# Tuning an antibody Fv against ribosomal protein uL24

The target is uL24, a protein of the bacterial large ribosomal subunit, and the binder is an antibody Fv. All structures and outcomes here come from computed predictions of the interface, not from measurements.

Target sequence: MKIRVGDNVIVRTGKDRGKSGVVSKIYIAQEKVLVEGVNAKIKHVKGRDGVPGDRTEIFVPIHISNVSVVDPKSGKPTRVGYLVDAKGAKTRVAKKSGQAITKAAAAKKEAPKKEASKKEVKKIKA

Starting design: VH: EVQLQQSGAELVRAGSSVKMSCKASGYTFTSYGMNWVKQRPGQGLEWIGYIYPLYDLIKYNEKFKGKTTLTVDKSSSTAYMQLRSLTSEDSAVYFCARRSYSKSSFALGYWGQGTTLTVSS VL: DIQMTQTTSSLSASLGDRVTISCRASQDIFSNLNWYQQKPDGTVSLLIYYASNLLSGVPSRFSGSGSGTDYSLTISNLEQEDIATYFCQQNFIFPWTFGGGTKLEIK

Here is the predicted structure of the unmutated complex.
Amino acid sequence: MKIRVGDNVIVRTGKDRGKSGVVSKIYIAQEKVLVEGVNAKIKHVKGRDGVPGDRTEIFVPIHISNVSVVDPKSGKPTRVGYLVDAKGAKTRVAKKSGQAITKAAAAKKEAPKKEASKKEVKKIKA
Amino acid sequence: EVQLQQSGAELVRAGSSVKMSCKASGYTFTSYGMNWVKQRPGQGLEWIGYIYPLYDLIKYNEKFKGKTTLTVDKSSSTAYMQLRSLTSEDSAVYFCARRSYSKSSFALGYWGQGTTLTVSS
Amino acid sequence: DIQMTQTTSSLSASLGDRVTISCRASQDIFSNLNWYQQKPDGTVSLLIYYASNLLSGVPSRFSGSGSGTDYSLTISNLEQEDIATYFCQQNFIFPWTFGGGTKLEIK
């Protein structure tokens, strides 16, 4: 699938046409993507006395035919192609510009803590 | 109601690092990306990046990629930003901000009060 | 990166005036433009999203307009509480970028 998590995309059709977002999840079998802020359903937690309470948003996946990847160089919508180097490795490119489309960085997570480090800190400082 | 409470002002030496926090309440922390914005005195606003806890997704402004590290602690609903190799150019107010509801896409509807960082030589 | 330009860095107006603040993008942003108000105490608030949509709770004297590369924020019947700096911001392409701001003062 040509679209990947972290791609900057633009909605081509529907009520969200023209909106920009980032692909948060990919559903390969359904050929759909989840884009933060696009195709939202607002789940209202009704407040008492008819006043709206808290809002919770969920985003419904949208079919890949309804979005375009943004060319990272030109900032314009583009179709995605591949460049194959002499070794056969594929790189995603914006078809018109030839510019490579890079992934978003993965979220940096805390390294798993080892219990020994906590015990050592307490012992040393006690 | 949505609240973003930022850590207090910091005075730090050039060359060192600092880690500031943004504690969120009033919403499901993991369901929204947390954005960070820099404002130097007398200057405009610069978007640093955001971290989306539910999908473990980070986007950085390339200008800040080597300067900053964004993390979260999901159990305490707290986002963190670490700045390293501090210089006087890093002296600024730093905001955390969350996007508004669906109609506003990435419009930042909720802002923390800001954390002032002063970098001394 | 998309450059956002607010050519007017400061603006003086009288109470009751109609004020228009301009913002230009270096390329089409397809109305992915937001307006923010920063009060003198540093507090930042969203006013307008997606070029023309007023955020709930924002006074109706604020309005946004424009498309393509050219956008405007209009304040009708200027009030004392409108003393602030106003920033436009595009959220079309990473990185999100802000205009330089327009400081509004009451004379």
């Amino acid at each position: 699938m040509k679209i990947r998590v972290g791609d900057n995309v633009i909605v081509r059709t529907g009520k969200d046409r023209g909106k920009s977002g980032v692909v948060s999840k990919i559903y390969i079998a359904q050929e759909k993507v989840l884009v933060e802020g696009v195709n939202a359903k607002i789940k209202h937690v009704k407040g008492r006395d008819g006043v709206p309470g808290d809002r919770t948003e969920i985003f419904v996946p949208i079919h890949i035919s309804n979005v375009s990847v943004v060319d990272p160089k030109s900032g314009k919508p583009t179709r995605v192609g591949y460049l194959v180097d002499a070794k056969g490795a594929k790189t995603r490119v914006a078809k018109k510009s030839g510019q490579a489309i890079t992934k978003a960085a993965a979220a940096k997570k805390e390294a798993p803590k080892k219990e020994a480090s906590k015990k050592e800190v307490k012992k040393i400082k006690a | 109601e949505v609240q973003l409470q930022q850590s207090g002002a910091e005075l730090v030496r050039a060359g060192s690092s600092v880690k500031m926090s943004c504690k969120a309440s009033g919403y499901t922390f993991t369901s929204y990306g947390m954005n960070w914005v820099k404002q130097r005195p007398g200057q405009g606003l610069e978007w640093i990046g955001y971290i989306y806890p539910l999908y473990d997704l980070i986007k950085y402004n390339e200008k800040f990629k080597g300067k900053t590290t964004l993390t979260v602690d999901k159990s305490s609903s707290t986002a963190y930003m670490q700045l390293r190799s501090l210089t006087s150019e890093d002296s600024a107010v730093y905001f955390c901000a969350r996007r508004s509801y669906s109609k506003s896409s990435f419009a930042l509807g909720y802002w923390g009060q800001g954390t002032t960082l002063t970098v001394s030589s | 990166d998309i450059q956002m330009t607010q050519t007017t860095s400061s603006l003086s107006a009288s109470l009751g005036d109609r004020v228009t603040i301009s913002c230009r993008a270096s390329q089409d942003i397809f109305s992915n433009l937001n307006w923010y108000q920063q009060k003198p105490d540093g507090t930042v608030s969203l006013l307008i999203y997606y070029a023309s949509n007023l955020l709930s709770g924002v006074p109706s004297r604020f309005s946004g307009s424009g498309s393509g590369t050219d956008y405007s924020l209009t304040i009708s019947n200027l009030e004392q509480e409108d003393i602030a700096t106003y920033f436009c911001q595009q959220n079309f392409i990473f990185p999100w970028t802000f205009g330089g701001g327009t400081k509004l003062e009451i004379k």

Numbering runs sequentially along each chain, not by an antibody scheme. Binder residues are marked heavy or light.

In the starting model, the heavy chain surrounds two acidic target residues, E36 and E57. Heavy R99 forms salt bridges with both, while the backbones of heavy G33 and S102 hydrogen-bond to one each. Heavy Y55 lies against target S24, K25 and L34. The light chain hydrogen-bonds to the backbone of target R17, G18 and S20, and its CDR-L3 covers target I10, V22 and V70.

## 1. Heavy G33Q and heavy S102L

Against the starting design, heavy G33Q with S102L is predicted to lose on binding, by a wide margin. The original residues, in CDR-H1 and CDR-H3, bring their backbones up to target E36 and E57. Larger side chains may obstruct that approach, but the mutant cannot be placed reliably, and neither mutation can be singled out.

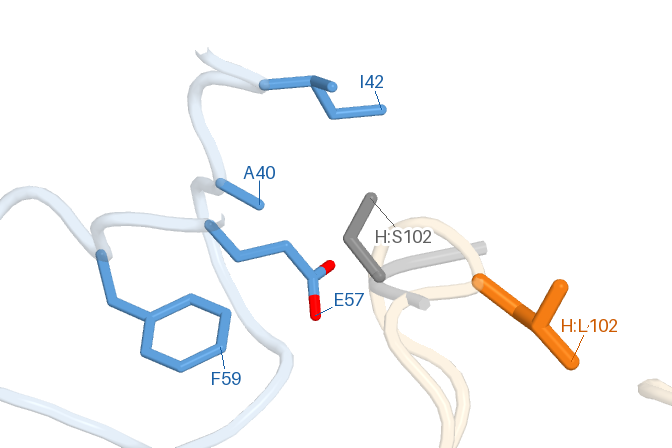
Heavy S102L is laid onto the earlier pose near target I42, E57 and F59, with the old side chain gray, the new one orange and target residues blue. Only one of the repeated predictions is pictured each time, with dashes for its possible hydrogen bonds; some don't hold up in repeat predictions, and the text doesn't count them.

## 2. Heavy Y55F and heavy I58F

As for heavy Y55F with I58F, the binder ends up with far worse predicted binding. In CDR-H2, the tyrosine resting on target S24, K25 and L34 loses its hydroxyl, and an isoleucine that only grazes target A107 and K108 becomes bulkier. No dependable pose emerges to show which change matters.

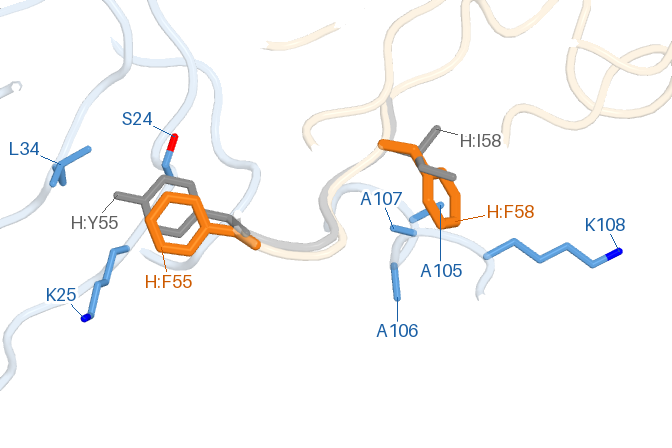
Heavy Y55F and I58F are laid onto the earlier pose beside target S24, K25, L34, A107 and K108.

## 3. Heavy L57V and light I93N

With heavy L57V and light I93N, modelled engagement with the target fades sharply. Heavy L57 makes only glancing contact, whereas light I93 sits against target V70 and G75. A polar amide may suit that nonpolar spot poorly, though the mutant's placement is uncertain and the two effects cannot be separated.

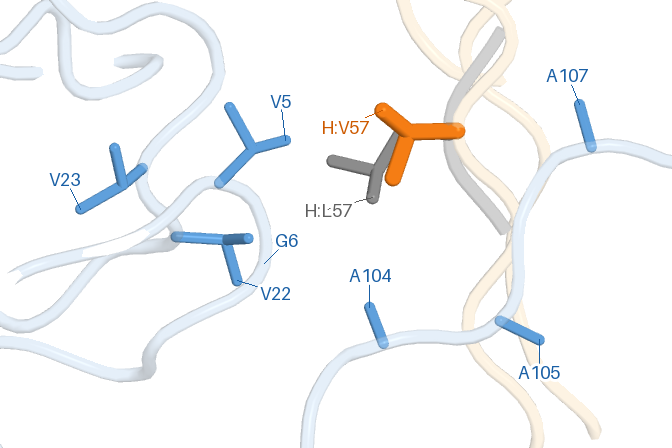
Heavy L57V is laid onto the earlier pose near target V5, G6, V22 and V23.

## 4. Light F30Y

The light F30Y mutant is predicted to bind more strongly than the starting design. The CDR-L1 phenylalanine merely brushes target G18, but the tyrosine settles against target I10. The pose also shifts, adding hydrogen bonds from heavy T28 to target D54 and from light Q27 to the backbone of target S74. The benefit may therefore reflect reseating as well as local packing. This becomes the best design so far.

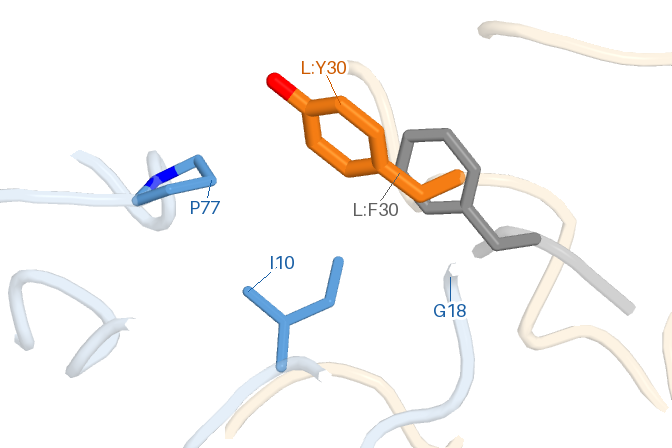
Light F30Y is shown with target I10, G18 and P77.

## 5. Heavy Y55N and heavy F106Q

The mutant carrying heavy Y55N and F106Q behaves as a weaker binder in the prediction. Heavy Y55 covers target S24, K25 and L34, and heavy F106 covers target V22. Their replacements instead hydrogen-bond to the backbone of target S24 and E36, respectively. Because amides already bond well with water, these new bonds probably do not repay the lost aromatic packing.

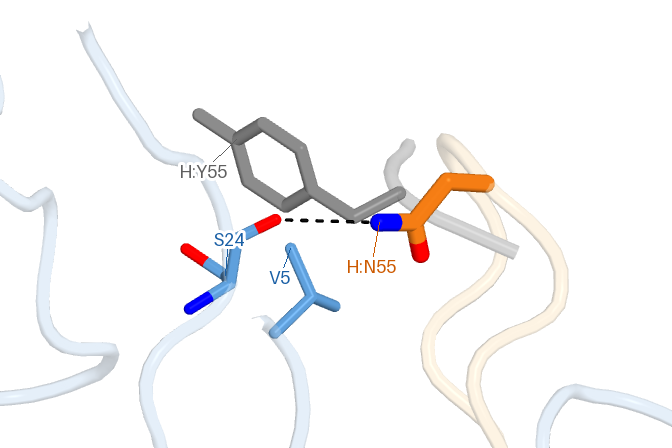
Heavy Y55N is shown near target V5 and S24, with the old binder laid onto the new pose.

## 6. Heavy G33K

Against the best design so far, heavy G33K loses heavily on predicted binding. The glycine lies just within reach of target E36, so lysine might seem a natural charge partner, yet the mutant finds no convincing pose. Together with mutant 1, this suggests that the position lacks room for a long side chain or needs glycine's backbone flexibility.

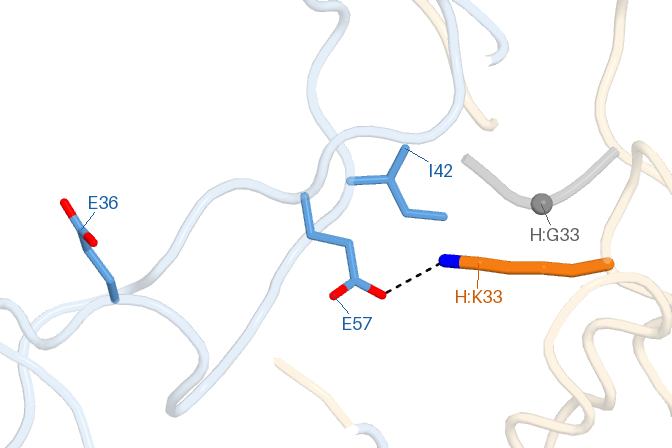
Heavy G33K is shown with target E36, I42 and E57.

## 7. Light F94Y

As for light F94Y, the binder ends up binding worse in the model. The tyrosine keeps the backbone hydrogen bond to target N8 and the contact with target V22, and adds packing against N8. Elsewhere, hydrogen bonds from heavy Y32 to target T56 and light Q27 to target S74 disappear, while heavy S102 regains the bond to target E57 seen in the starting design. These mixed changes do not clearly explain the loss.

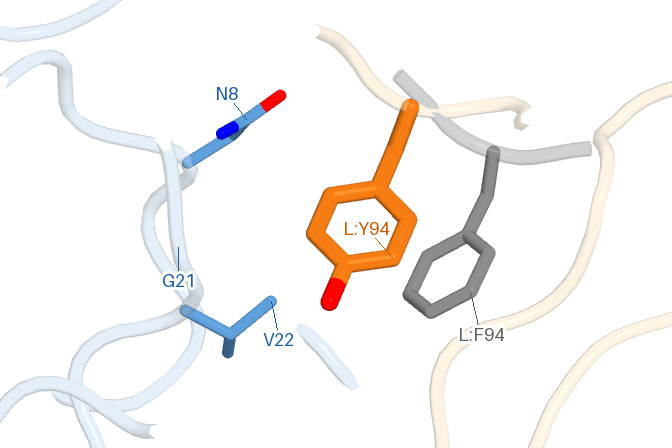
Light F94Y is shown with target N8, G21 and V22.

## 8. Light I93L

The light I93L mutant's engagement with the target is predicted to intensify. Leucine stays against target V70 but exchanges target P72 for G75. The backbone bond from heavy S102 to target E57 returns, while heavy T28 and Y32 lose bonds to target D54 and T56. Different branching may fit this patch better while keeping it hydrophobic. The mutation is carried forward alongside light F30Y.

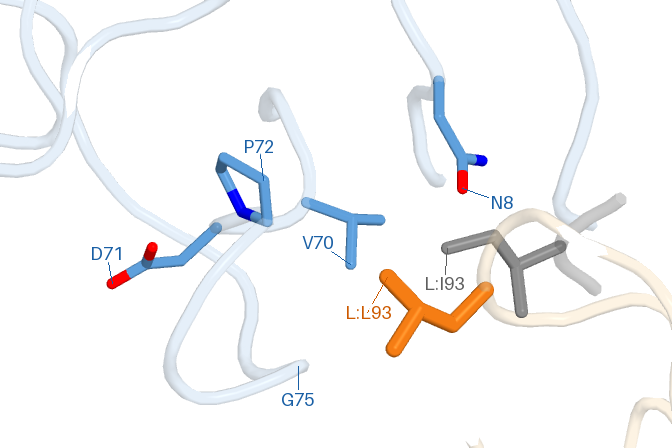
Light I93L is shown with target V70, P72 and G75.

## 9. Heavy S102R and heavy K103G

The mutant with heavy S102R and K103G is expected to show stronger binding than the best design so far. Arginine preserves the backbone bond to target E57 and adds packing against target I42. Glycine gives up the lysine's backbone bond to target K19 and only skims target G37. The pose shifts, and heavy R99 loses its salt bridge to target E36. Added packing and a more pliable CDR-H3 may outweigh those losses, although neither mutation is tested alone. Both are kept.

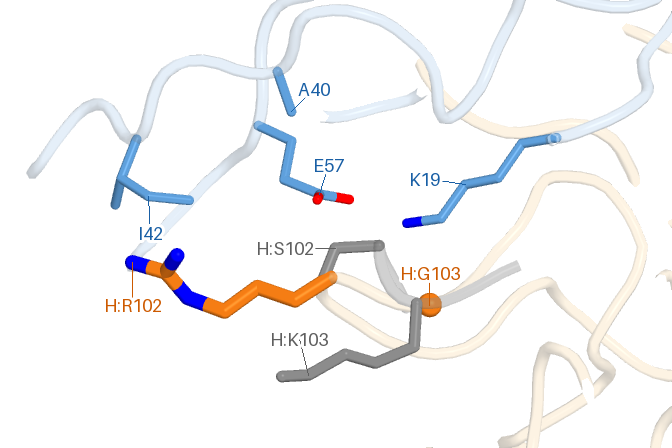
Heavy S102R and K103G are shown with target K19, A40, I42 and E57.

## 10. Heavy R99F and light L93V

The mutant combining heavy R99F and light L93V is predicted to behave as a badly compromised binder. Heavy R99 pairs with target E57 and lies against target E36, G37 and F59, while light L93 contacts target G75. The mutant has no trustworthy pose. Phenylalanine cannot form the salt bridge and valine has less reach than leucine, so either could contribute.

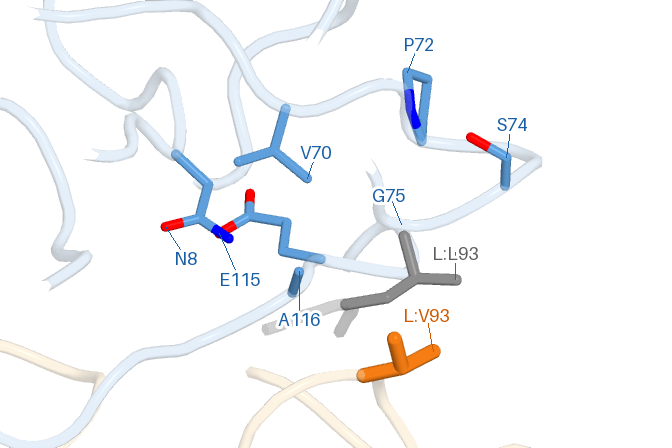
Light L93V is shown with target N8, V70, P72 and G75.

## 11. Heavy R99S

Against the best design so far, heavy R99S is predicted to lose a great deal of binding. This time the arginine is replaced alone, and that is enough to leave the complex without a reliable arrangement. Serine offers neither the charge to pair with target E57 nor the length to span target E36 and F59, which plausibly explains the drop.

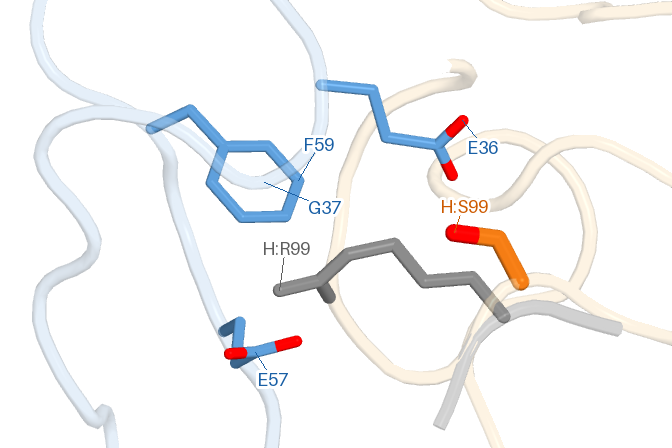
Heavy R99S is laid onto the earlier pose among target E36, G37, E57 and F59.

## 12. Heavy Y50K and heavy L57M

With heavy Y50K and L57M, the binder ends up with much poorer computed binding. Lysine replaces the tyrosine's hydrogen bond to target E36 with a salt bridge, and methionine keeps the leucine's contact with target S24. In the shifted pose heavy R99 also pairs with target E36, but heavy S105 loses its bond to that residue's backbone and heavy Y52 leaves target S24. Burying another charge and losing a ring may cost more than the salt bridges return.

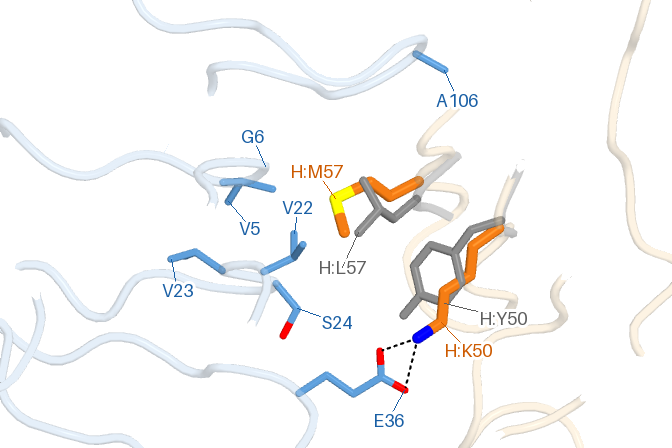
Heavy Y50K and L57M are shown with target V22, S24 and E36.

## 13. Heavy Y32R and light W96L

With heavy Y32R and light W96L, modelled engagement with the target grows stronger. Where the tyrosine hydrogen-bonds to target E57, arginine bonds to that residue's backbone and also lies against target F59. Light W96 contacts target N8 and V22, whereas leucine makes no lasting contact. Meanwhile heavy L57 and F106 gain packing on target V22 and G21, respectively, and light N32 gains a bond to target S20. Removing the bulky tryptophan may let neighbors settle, but the credit belongs to the pair, and both are kept.

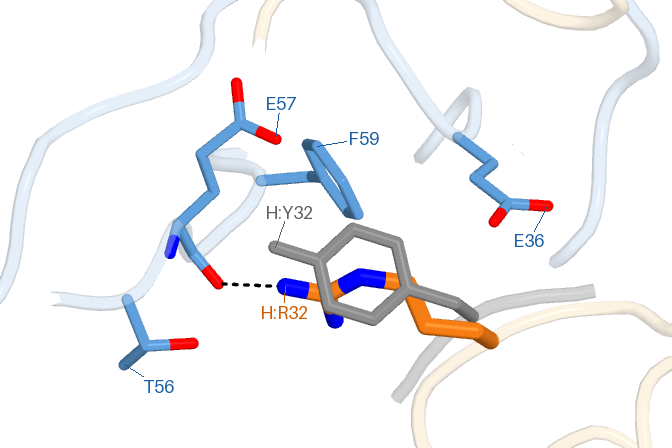
Heavy Y32R is shown with target E36, T56, E57 and F59.

## 14. Heavy S105G

The heavy S105G mutant is predicted to bind more weakly than the best design so far. Serine links the backbones of target S20 and E36 through hydrogen bonds, while glycine makes a backbone bond to target G37 instead. The pose shifts and gains salt bridges to target E36 and E57, but heavy R32 leaves target F59 and heavy L57 leaves target V22 and S24. The small hydroxyl seems to hold the binder where it packs well.

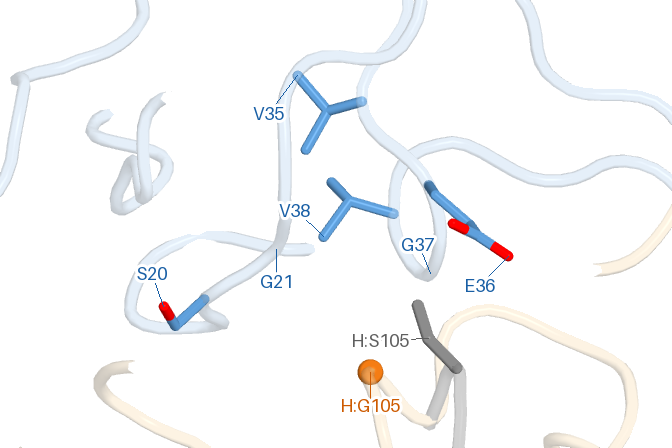
Heavy S105G is shown with target S20, E36 and G37.

## The final design and what the target favors

The best design overall is mutant 13, carrying heavy Y32R, S102R and K103G with light F30Y, I93L and W96L. Its interface is modelled with confidence, and it is predicted to bind far better than the start.

Final design: VH: EVQLQQSGAELVRAGSSVKMSCKASGYTFTSRGMNWVKQRPGQGLEWIGYIYPLYDLIKYNEKFKGKTTLTVDKSSSTAYMQLRSLTSEDSAVYFCARRSYRGSSFALGYWGQGTTLTVSS VL: DIQMTQTTSSLSASLGDRVTISCRASQDIYSNLNWYQQKPDGTVSLLIYYASNLLSGVPSRFSGSGSGTDYSLTISNLEQEDIATYFCQQNFLFPLTFGGGTKLEIK

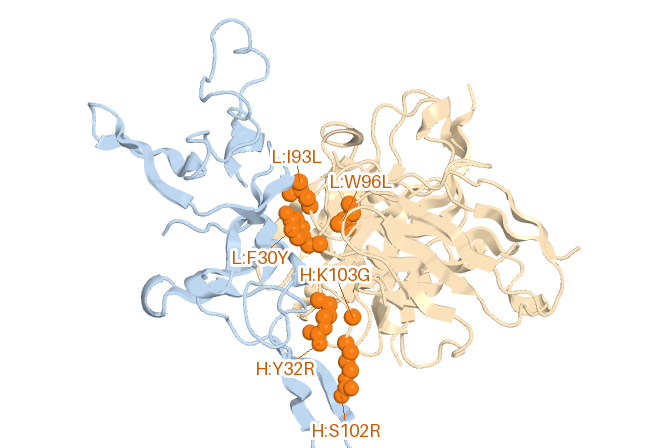
The final complex is shown with the target pale blue, the binder pale orange and the side chains that differ from the start as orange spheres.

Around target E36, E57 and F59, the predictions favor arginine at heavy 99, glycine at heavy 33 and serine at heavy 105. Arginines at heavy 32 and 102, each introduced with a partner mutation, supply packing and hydrogen bonds involving backbone atoms. Along target G21 to K25, the favored design keeps aromatic rings at heavy 50, 52, 55 and 106.

On the light chain, the predictions favor tyrosine at 30 against target I10 and P77, leucine at 93 against target V70, and phenylalanine at 94 against target V22. Light F92 adds nonpolar cover, while light N32, Y50 and N91 hydrogen-bond to the target backbone between R17 and S20.

The predictions discourage long side chains at heavy 33, removing the arginine at heavy 99 and adding a hydroxyl at light 94. The paired mutations also argue against trading nonpolar packing for amides or lysine, even where the trade creates a new hydrogen bond or salt bridge.